# Side-chain replacements in a minibinder for 2-heptaprenyl-1,4-naphthoquinone methyltransferase

The target was 2-heptaprenyl-1,4-naphthoquinone methyltransferase.

Target sequence: MEEKLTDEEKEYYSLTRKAFAALAPFYDIIAAPFSGVRDRVVSLTNAQEGAKILDVATGTGKQAFAFAEKGYETVGIDLSNAMLNVAKKKSKFKNARFEVADATNLPFEDNSFDVSCVSFALHDMPLSIRKKVLREMVRVTRTKGIIVVADYGLPESKISKFLIYHFTVLFEAEYYKDFVRSDLEPLLNRNRIKIIEKVTVLHGAGRILKGINNKL

Starting binder sequence: MKKIYKAKAPPENTPEENKRYLKRLQSFALVLNLFKDLGFEDVGFRIESVTFDEEKQETTITIEED

Structure prediction before any mutation:
């Protein structure tokens, strides 16, 4: 599909293809410190048994697997076919499936999911892309459904600054400063996501925000 | 047990970009190993080496599992 993209959006798609193609074989190494965070995302979600979960920007599928292990019906999407090939090879869950998709135009009908989740992906996106992704998550998640966002937070300590620096610099995350300045919580609120729980993770470098989809 | 991970650099990268990427991966490896040694994160492995082959345009990460 051809959309009219800004220069910043074109750069995002170009960098995403380049970085994630290079990183897919190494991603399990890079993401190893995040296993506890993924479990916290699942426990914080606390959805009903058998809930349908969308994991946006699922990468190699680790967050989707954490949901599937708890019995949720899980769909993981990512723009990177290289990442999803790793996820499909690793999958041992019949209740997890993966498909290539652009999160700014999700191939699902309105209200298809009980829960949608995006973890440690929004900081890699320019604001215009983040807005489109959140809008699509709101659209495909049922009214009063759950939306979970996990990402880097404001650094609380030298350790958290150090962690954020090394993880974000690896991906050439040039949008990180813009991400921090835009303040994630007001952005969620403007998209009619009412934040009901917040948890800090990664020694203060990250946070998990659980919201209720208050769309009309 | 040793595991070896290899990936080709994106063909559109300049040599300077590949050097920067390698240094960032090596810095990440040092931090990960340090956090493991200090007990902050137990990831179940150490990163033994991160190297780049200029002829193959290929990065290799070698880990040693606990």
């Amino acid at each position: 599909m051809e959309e009219k993209l800004t220069d910043e959006e074109k750069e995002y798609y170009s960098l995403t293809r380049k970085a994630f193609a290079a990183l897919a074989p190494f991603y399990d190494i890079i993401a190893a410190p995040f296993s506890g965070v993924r479990d916290r995302v699942v426990s914080l979600t606390n959805a009903q048994e058998g809930a349908k979960i969308l994991d946006v920007a699922t990468g190699t599928g680790k967050q989707a697997f954490a949901f599937a292990e708890k019995g949720y019906e899980t769909v993981g999407i990512d723009l990177s076919n290289a990442m999803l090939n790793v996820a499909k090879k690793k999958s041992k869950f019949k209740n997890a499936r993966f498909e290539v998709a652009d999160a700014t135009n999700l191939p699902f009908e309105d209200n298809s999911f009980d829960v949608s989740c995006v973890s440690f992906a929004l900081h890699d996106m320019p604001l215009s892309i983040r807005k489109k992704v959140l809008r699509e998550m709101v659209r495909v998640t049922r009214t009063k459904g759950i939306i979970v966002v996990a990402d880097y937070g404001l650094p609380e300590s030298k350790i958290s600054k150090f962690l954020i620096y090394h993880f974000t610099v690896l991906f050439e995350a040039e949008y990180y400063k813009d991400f921090v300045r835009s303040d994630l919580e007001p952005l969620l609120n403007r998209n009619r996501i009412k934040i009901i729980e917040k948890v800090t993770v990664l020694h203060g470098a990250g946070r998990i925000l659980k919201g209720i989809n208050n769309k009309l | 047990m040793k595991k070896i991970y290899k990936a080709k650099a994106p063909p559109e990268n300049t040599p300077e970009e590949n050097k920067r990427y390698l240094k960032r991966l090596q810095s990440f490896a040092l931090v990960l190993n340090l956090f493991k040694d200090l007990g902050f994160e137990d990831v179940g492995f150490r990163i033994e080496s991160v190297t780049f082959d200029e002829e193959k345009q290929e990065t290799t990460i070698t880990i040693e599992e606990d």

All structures and binding outcomes described here were computed, not measured.

## 1. R20K+V31I

Both replacements lay in the binder's helix, where R20 grazed target E172 and V31 rested against target F162 and H166. With R20K+V31I, predicted recognition continued essentially unaltered, and the starting design remained the baseline. Neither new residue held a steady contact, suggesting that the old contacts had contributed little.

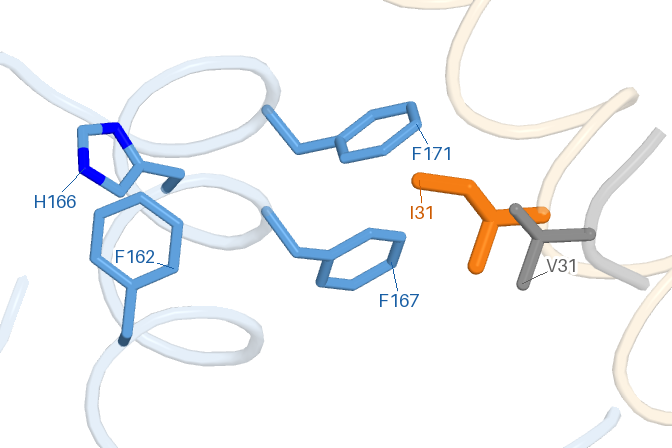
V31I, with the old side chain gray, the new one orange, and target F162, H166, F167 and F171 blue. Throughout, dashed lines are the polar contacts of just the one model drawn; only those that persist from model to model count as bonds in the text.

## 2. R24H

Binder R24, in the helix, touched target V169 and L170, hydrogen-bonded to the V169 backbone and formed a salt bridge with E172. Predicted affinity following R24H turned out higher, and this design became the baseline. Histidine gave up the salt bridge but bonded to the backbones of both V169 and L170, while binder N13 gained a hydrogen bond to the backbone of target K18. These bonds may have outweighed the lost charge pair.

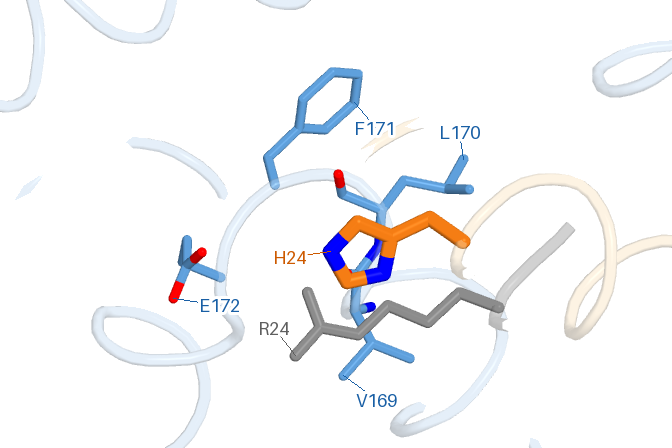
R24H beside target V169, L170, F171 and E172.

## 3. F40H

Binder F40 sat in a loop, its backbone hydrogen-bonded to target H203. F40H amounted to a downgrade in modelled binding and was set aside. Histidine touched target P33 and L202 and bonded to the P33 backbone, but the H203 bond disappeared, as did the contact of binder F28 with P33. The new interactions apparently did not repay the losses.

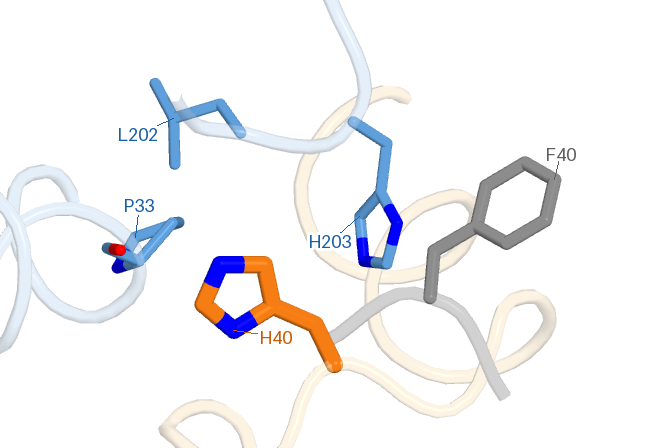
F40H with target P33, L202 and H203.

## 4. F40G

This replacement removed the side chain of binder F40, whose backbone met target H203. The computed verdict was reduced binding, so the baseline stood. Glycine made no lasting contact. Although the original bond used only the binder's main chain, a more flexible loop may have failed to hold it in place.

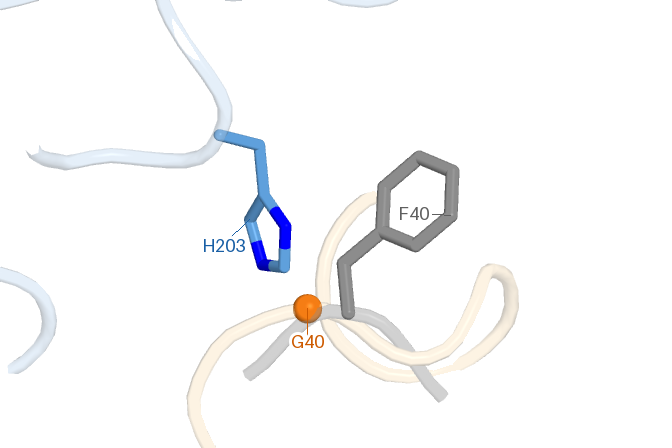
F40G near target H203.

## 5. F45L

Binder F45, on the second strand, lay against target I29 and A32. Once F45L was made, predicted recognition deteriorated sharply, and phenylalanine was kept. The design could not be placed reliably on the target. Leucine is also hydrophobic, so the ring's size or flat shape probably mattered.

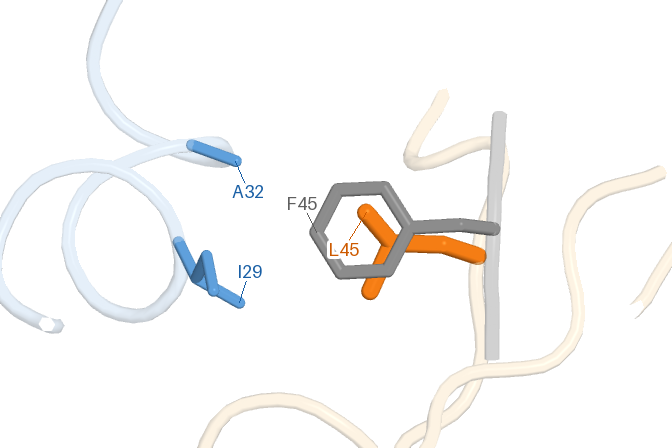
F45L with target I29 and A32.

## 6. F40Q

Glutamine replaced the binder's loop residue F40, the backbone partner of target H203. Modelled affinity came out lower, and the baseline was unchanged. Glutamine hydrogen-bonded to target H203 and the P33 backbone, but the binder shifted, and its N13 and E17 lost contacts with target K18. The local gains seemingly came at the expense of the wider fit.

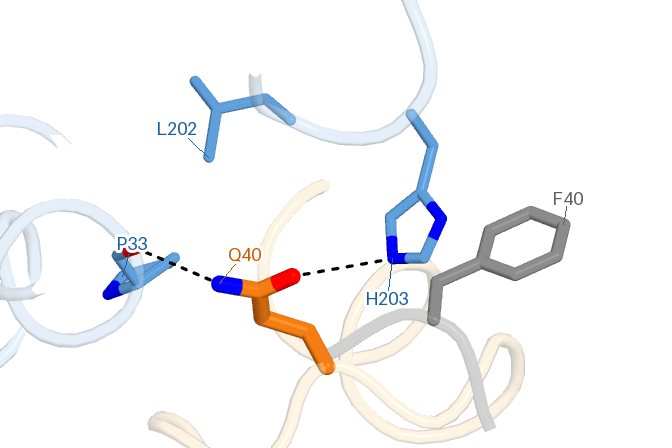
F40Q beside target P33, L202 and H203.

## 7. P10N

Binder P10, in the loop before the helix, nestled against target A21 and A22. P10N was a severe downgrade to predicted binding and was dropped. No dependable bound arrangement emerged. Proline presumably both stiffened the loop and offered the two alanines a nonpolar surface, which asparagine could not do.

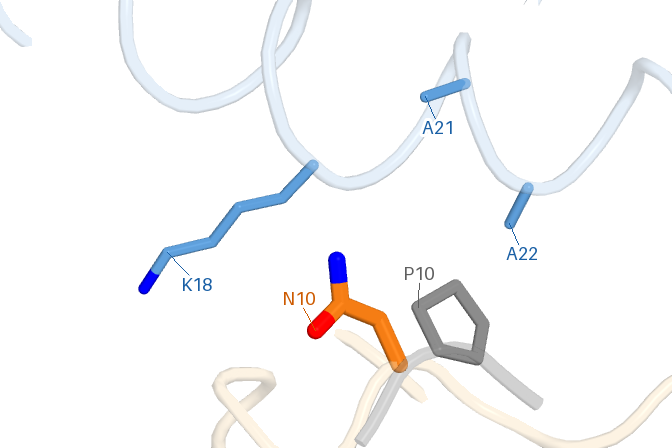
P10N with target K18, A21 and A22.

## 8. F28V

From the binder's helix, F28 reached target I30, P33 and F167. The verdict on F28V was greatly reduced binding in the prediction, and F28 stayed. Valine retained only I30, and the binder moved. A short, branched side chain was probably unable to span this hydrophobic patch, and new polar contacts with target E11 and S14 did not compensate.

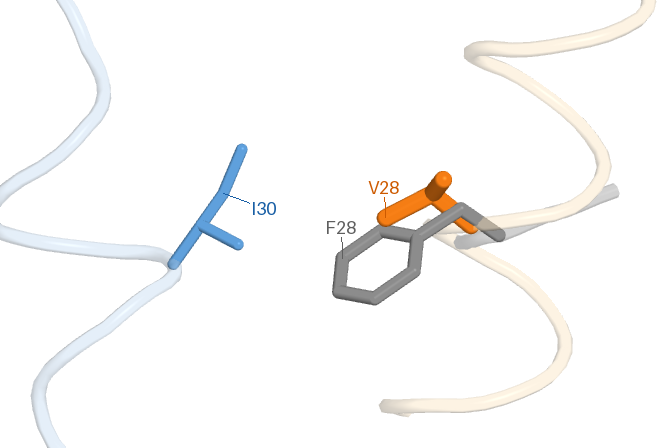
F28V near target I30, with the old binder superimposed on the new pose.

## 9. F28K

Lysine took the place of the same binder ring among target I30, P33 and F167. Predicted recognition deteriorated, though less than with valine, and the baseline held. In a shifted pose, lysine touched I30 and formed a salt bridge with target E172. Its length and charge may have recovered part of what the ring had supplied.

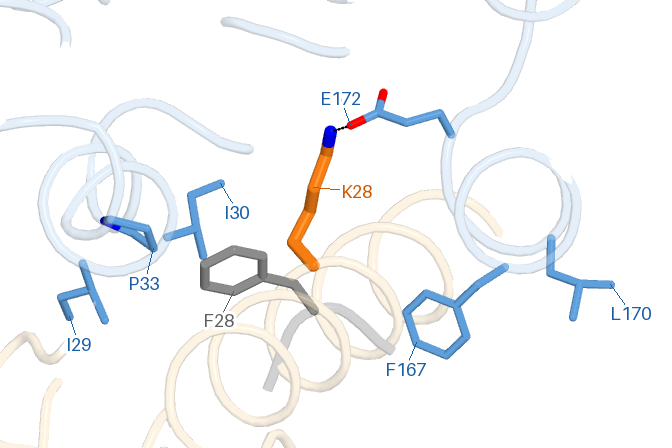
F28K among target I29, I30, P33, F167, L170 and E172.

## 10. I47K

Binder I47, on the second strand, was one of several sheet residues gathered around target I29. Expected affinity following I47K was far lower, and isoleucine was retained. No trustworthy complex was obtained, but the cost of burying a charge in this hydrophobic cluster offered a plausible explanation.

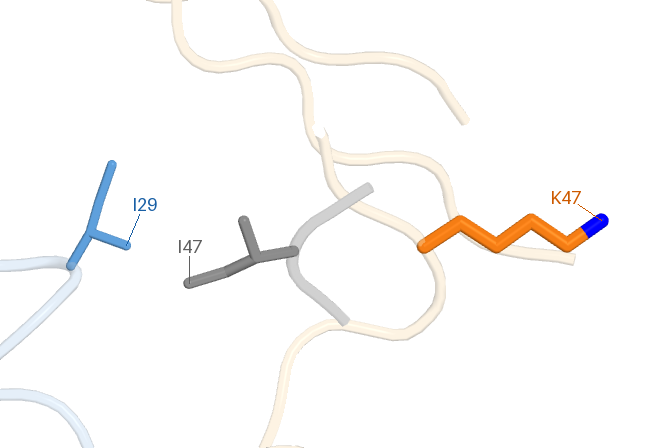
I47K near target I29, with the variant superimposed on the earlier design's pose.

## 11. L32M

Binder L32, in the helix, leaned on target P33. L32M counted as a downgrade to computed binding and was not carried forward. Methionine still touched P33, while the distant bond between binder N13 and target K18 was lost. The local contacts did not explain the decline.

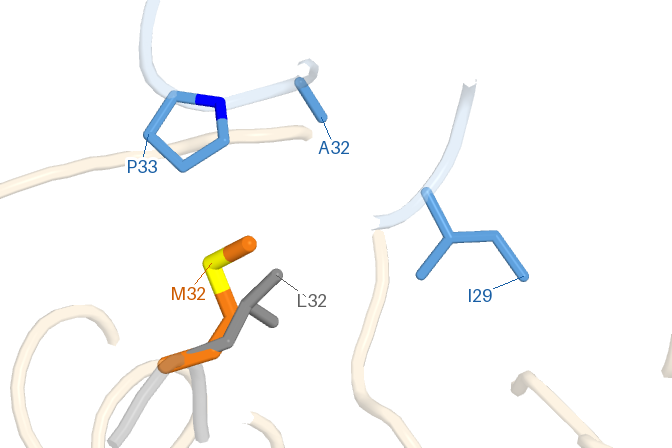
L32M with target I29, A32 and P33.

## 12. N13M+H24R

Binder N13, in a loop, hydrogen-bonded to the backbone of target K18, and helical H24 to the backbones of target V169 and L170. The verdict on N13M+H24R was improved predicted binding, making this design the baseline. Methionine lay against K18, probably along its hydrocarbon stem, and the restored arginine now met target F171. Binder V31 also reached F171, and binder Y21 bonded to the backbone of target A22.

The two replacements were not tested separately against the preceding baseline. However, this design differed from the start only by N13M, which implied that methionine helped when arginine occupied position 24.

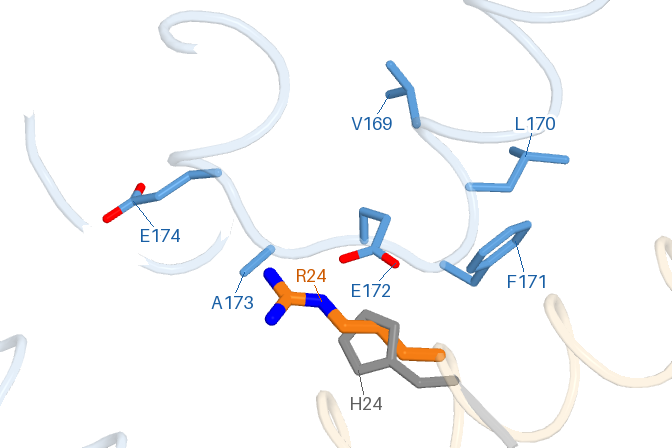
H24R beside target V169, L170, F171, E172, A173 and E174.

## 13. Y21F

Binder Y21, in the helix, touched target A22 and L23 and hydrogen-bonded to the A22 backbone. With Y21F, predicted recognition improved, and the replacement joined the baseline. Phenylalanine kept both nonpolar contacts without the bond, while binder M13 lost its contact with target K18. The hydroxyl may have cost more to strip of water than its hydrogen bond returned.

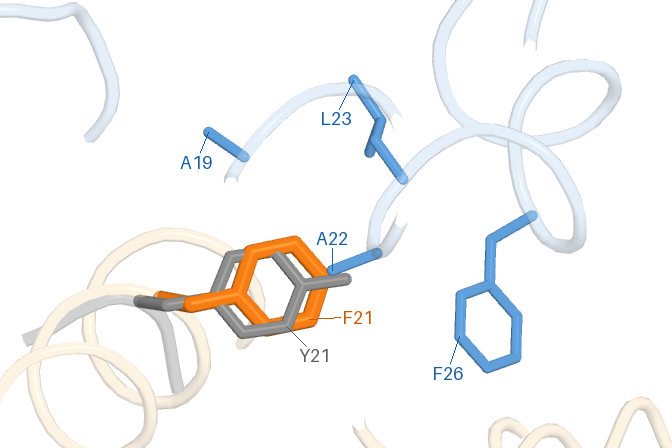
Y21F with target A19, A22, L23 and F26.

## 14. E12F+V31L

The binder's loop residue E12 lay along target K18, and helical V31 touched target F167 and F171. Computed affinity following E12F+V31L turned out much lower, and neither replacement was kept. F12 reached target K18 and A21, but L31 held only F167. Binder R24 also lost its packing against F171, and binder L34 parted from F167. Leucine may have disturbed this aromatic patch, although its effect could not be separated from that of E12F.

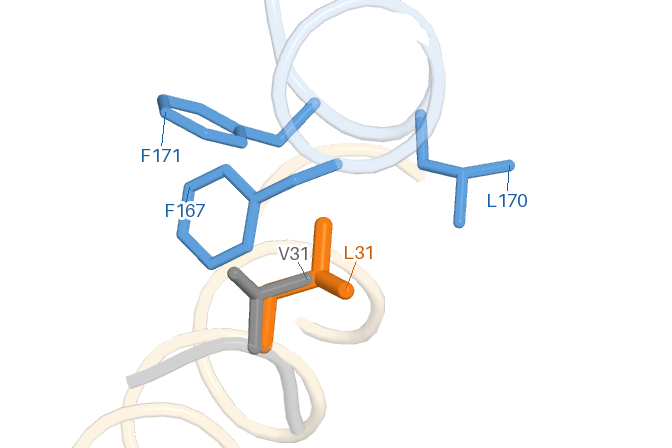
V31L beside target F167, L170 and F171.

## 15. F28M

In this baseline, binder F28 bridged target I30, P33 and F171. F28M represented a downgrade to predicted binding, so phenylalanine remained. Methionine touched only I30, the pose changed, and binder R24 and V31 no longer rested against F171. As with valine and lysine, a non-aromatic side chain seemed unable to cover the ring's footprint.

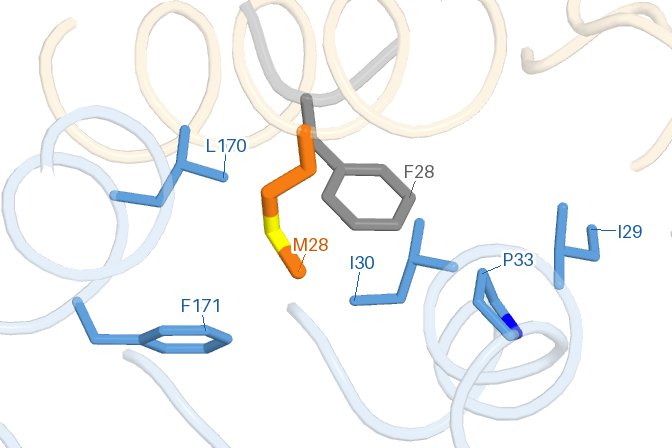
F28M among target I29, I30, P33, L170 and F171.

## 16. E12R+E17F

Binder E12 in the loop and E17 in the helix both touched target K18, with E17 forming a salt bridge. The modelled verdict on E12R+E17F was sharply reduced binding, and both glutamates were retained. R12 found no steady partner, while F17 met target A19 and A22. Losing the salt bridge and placing a positive charge near K18 were both plausible causes, but neither replacement was tested alone.

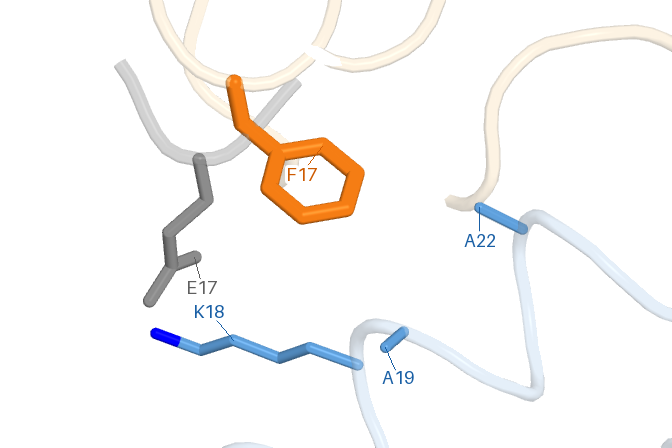
E17F with target K18, A19 and A22.

## 17. F40Y

This replacement added a hydroxyl to binder F40, whose backbone still bonded to target H203. Predicted recognition deteriorated steeply, leaving the baseline in place. Tyrosine kept that bond and touched target I159, and binder R20 and R24 gained salt bridges with target E172. Meanwhile, binder R24, S27 and F28 lost packing against target F171, L170 and P33, respectively. That packing may have been worth more, though the local contacts did not explain so large an effect.

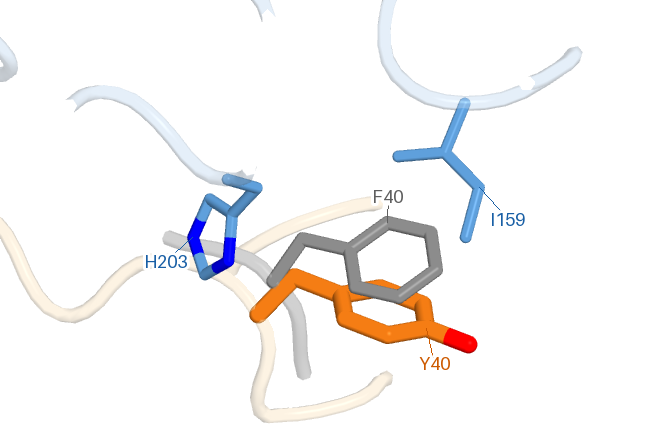
F40Y near target I159 and H203.

## 18. R24I

Binder R24 extended from the helix across target F171 and A173 and hydrogen-bonded to the F171 backbone. Predicted affinity following R24I proved far lower, and arginine was kept. Isoleucine touched target L170 and F171 but offered no side-chain hydrogen bond, and binder F28 and V31 both lost contact with F171. Arginine and histidine had each bonded to the target's backbone, suggesting that this position needed a donor.

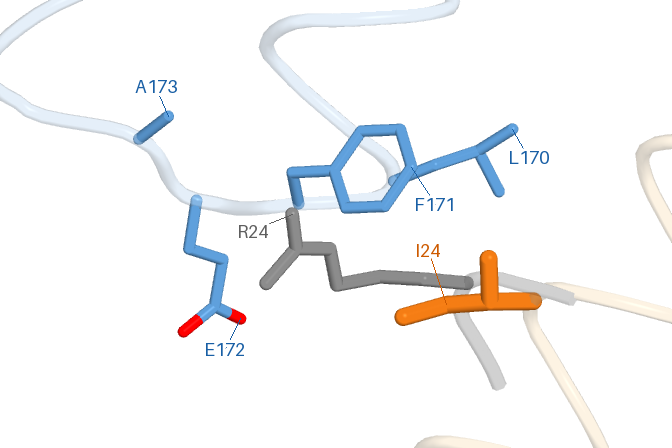
R24I beside target L170, F171, E172 and A173.

## The best design

Design 13 ranked highest. It differed from the start by N13M+Y21F and was predicted to bind far better, through a confidently modelled interface.

Final binder sequence: MKKIYKAKAPPEMTPEENKRFLKRLQSFALVLNLFKDLGFEDVGFRIESVTFDEEKQETTITIEED

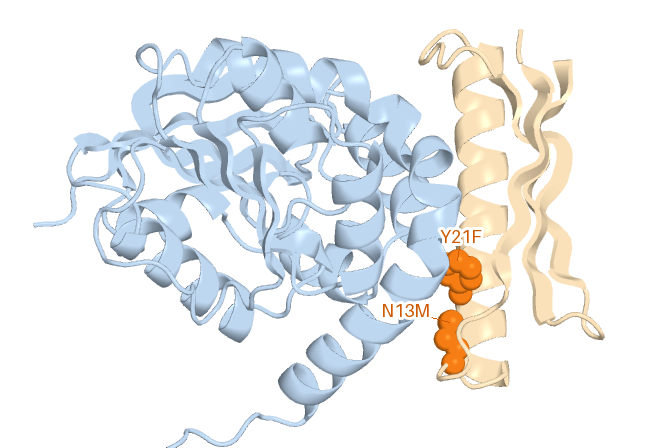
The whole final complex, with the target pale blue, the binder pale orange and the side chains changed by N13M+Y21F as orange spheres.

## What the target wanted from a binder

The predictions favored a closely fitted hydrophobic face. Binder F45 and I47, with Y5, I61 and I63, surrounded target I29, while binder F28 spanned target I30, P33 and F171. Phenylalanine outperformed every alternative tried at binder positions 28, 40 and 45, and was preferred to tyrosine at 21. Proline suited position 10, against target A21 and A22, and leucine suited position 32, against target P33. Methionine was favored at 13 alongside R24, although it held no steady target contact in the final complex.

Among polar groups, the predictions favored a hydrogen-bond donor at binder position 24, facing the target backbone from V169 to F171. They also supported glutamates at 12 and 17 near target K18, although that evidence, like the case for a β-branched residue at 31, came only from paired replacements.

The changes to avoid were shrinking the central rings, putting charge into the hydrophobic face and loosening the loops. Extra hydrogen bonds or salt bridges did not rescue predicted binding in designs that disturbed the packing of binder F28.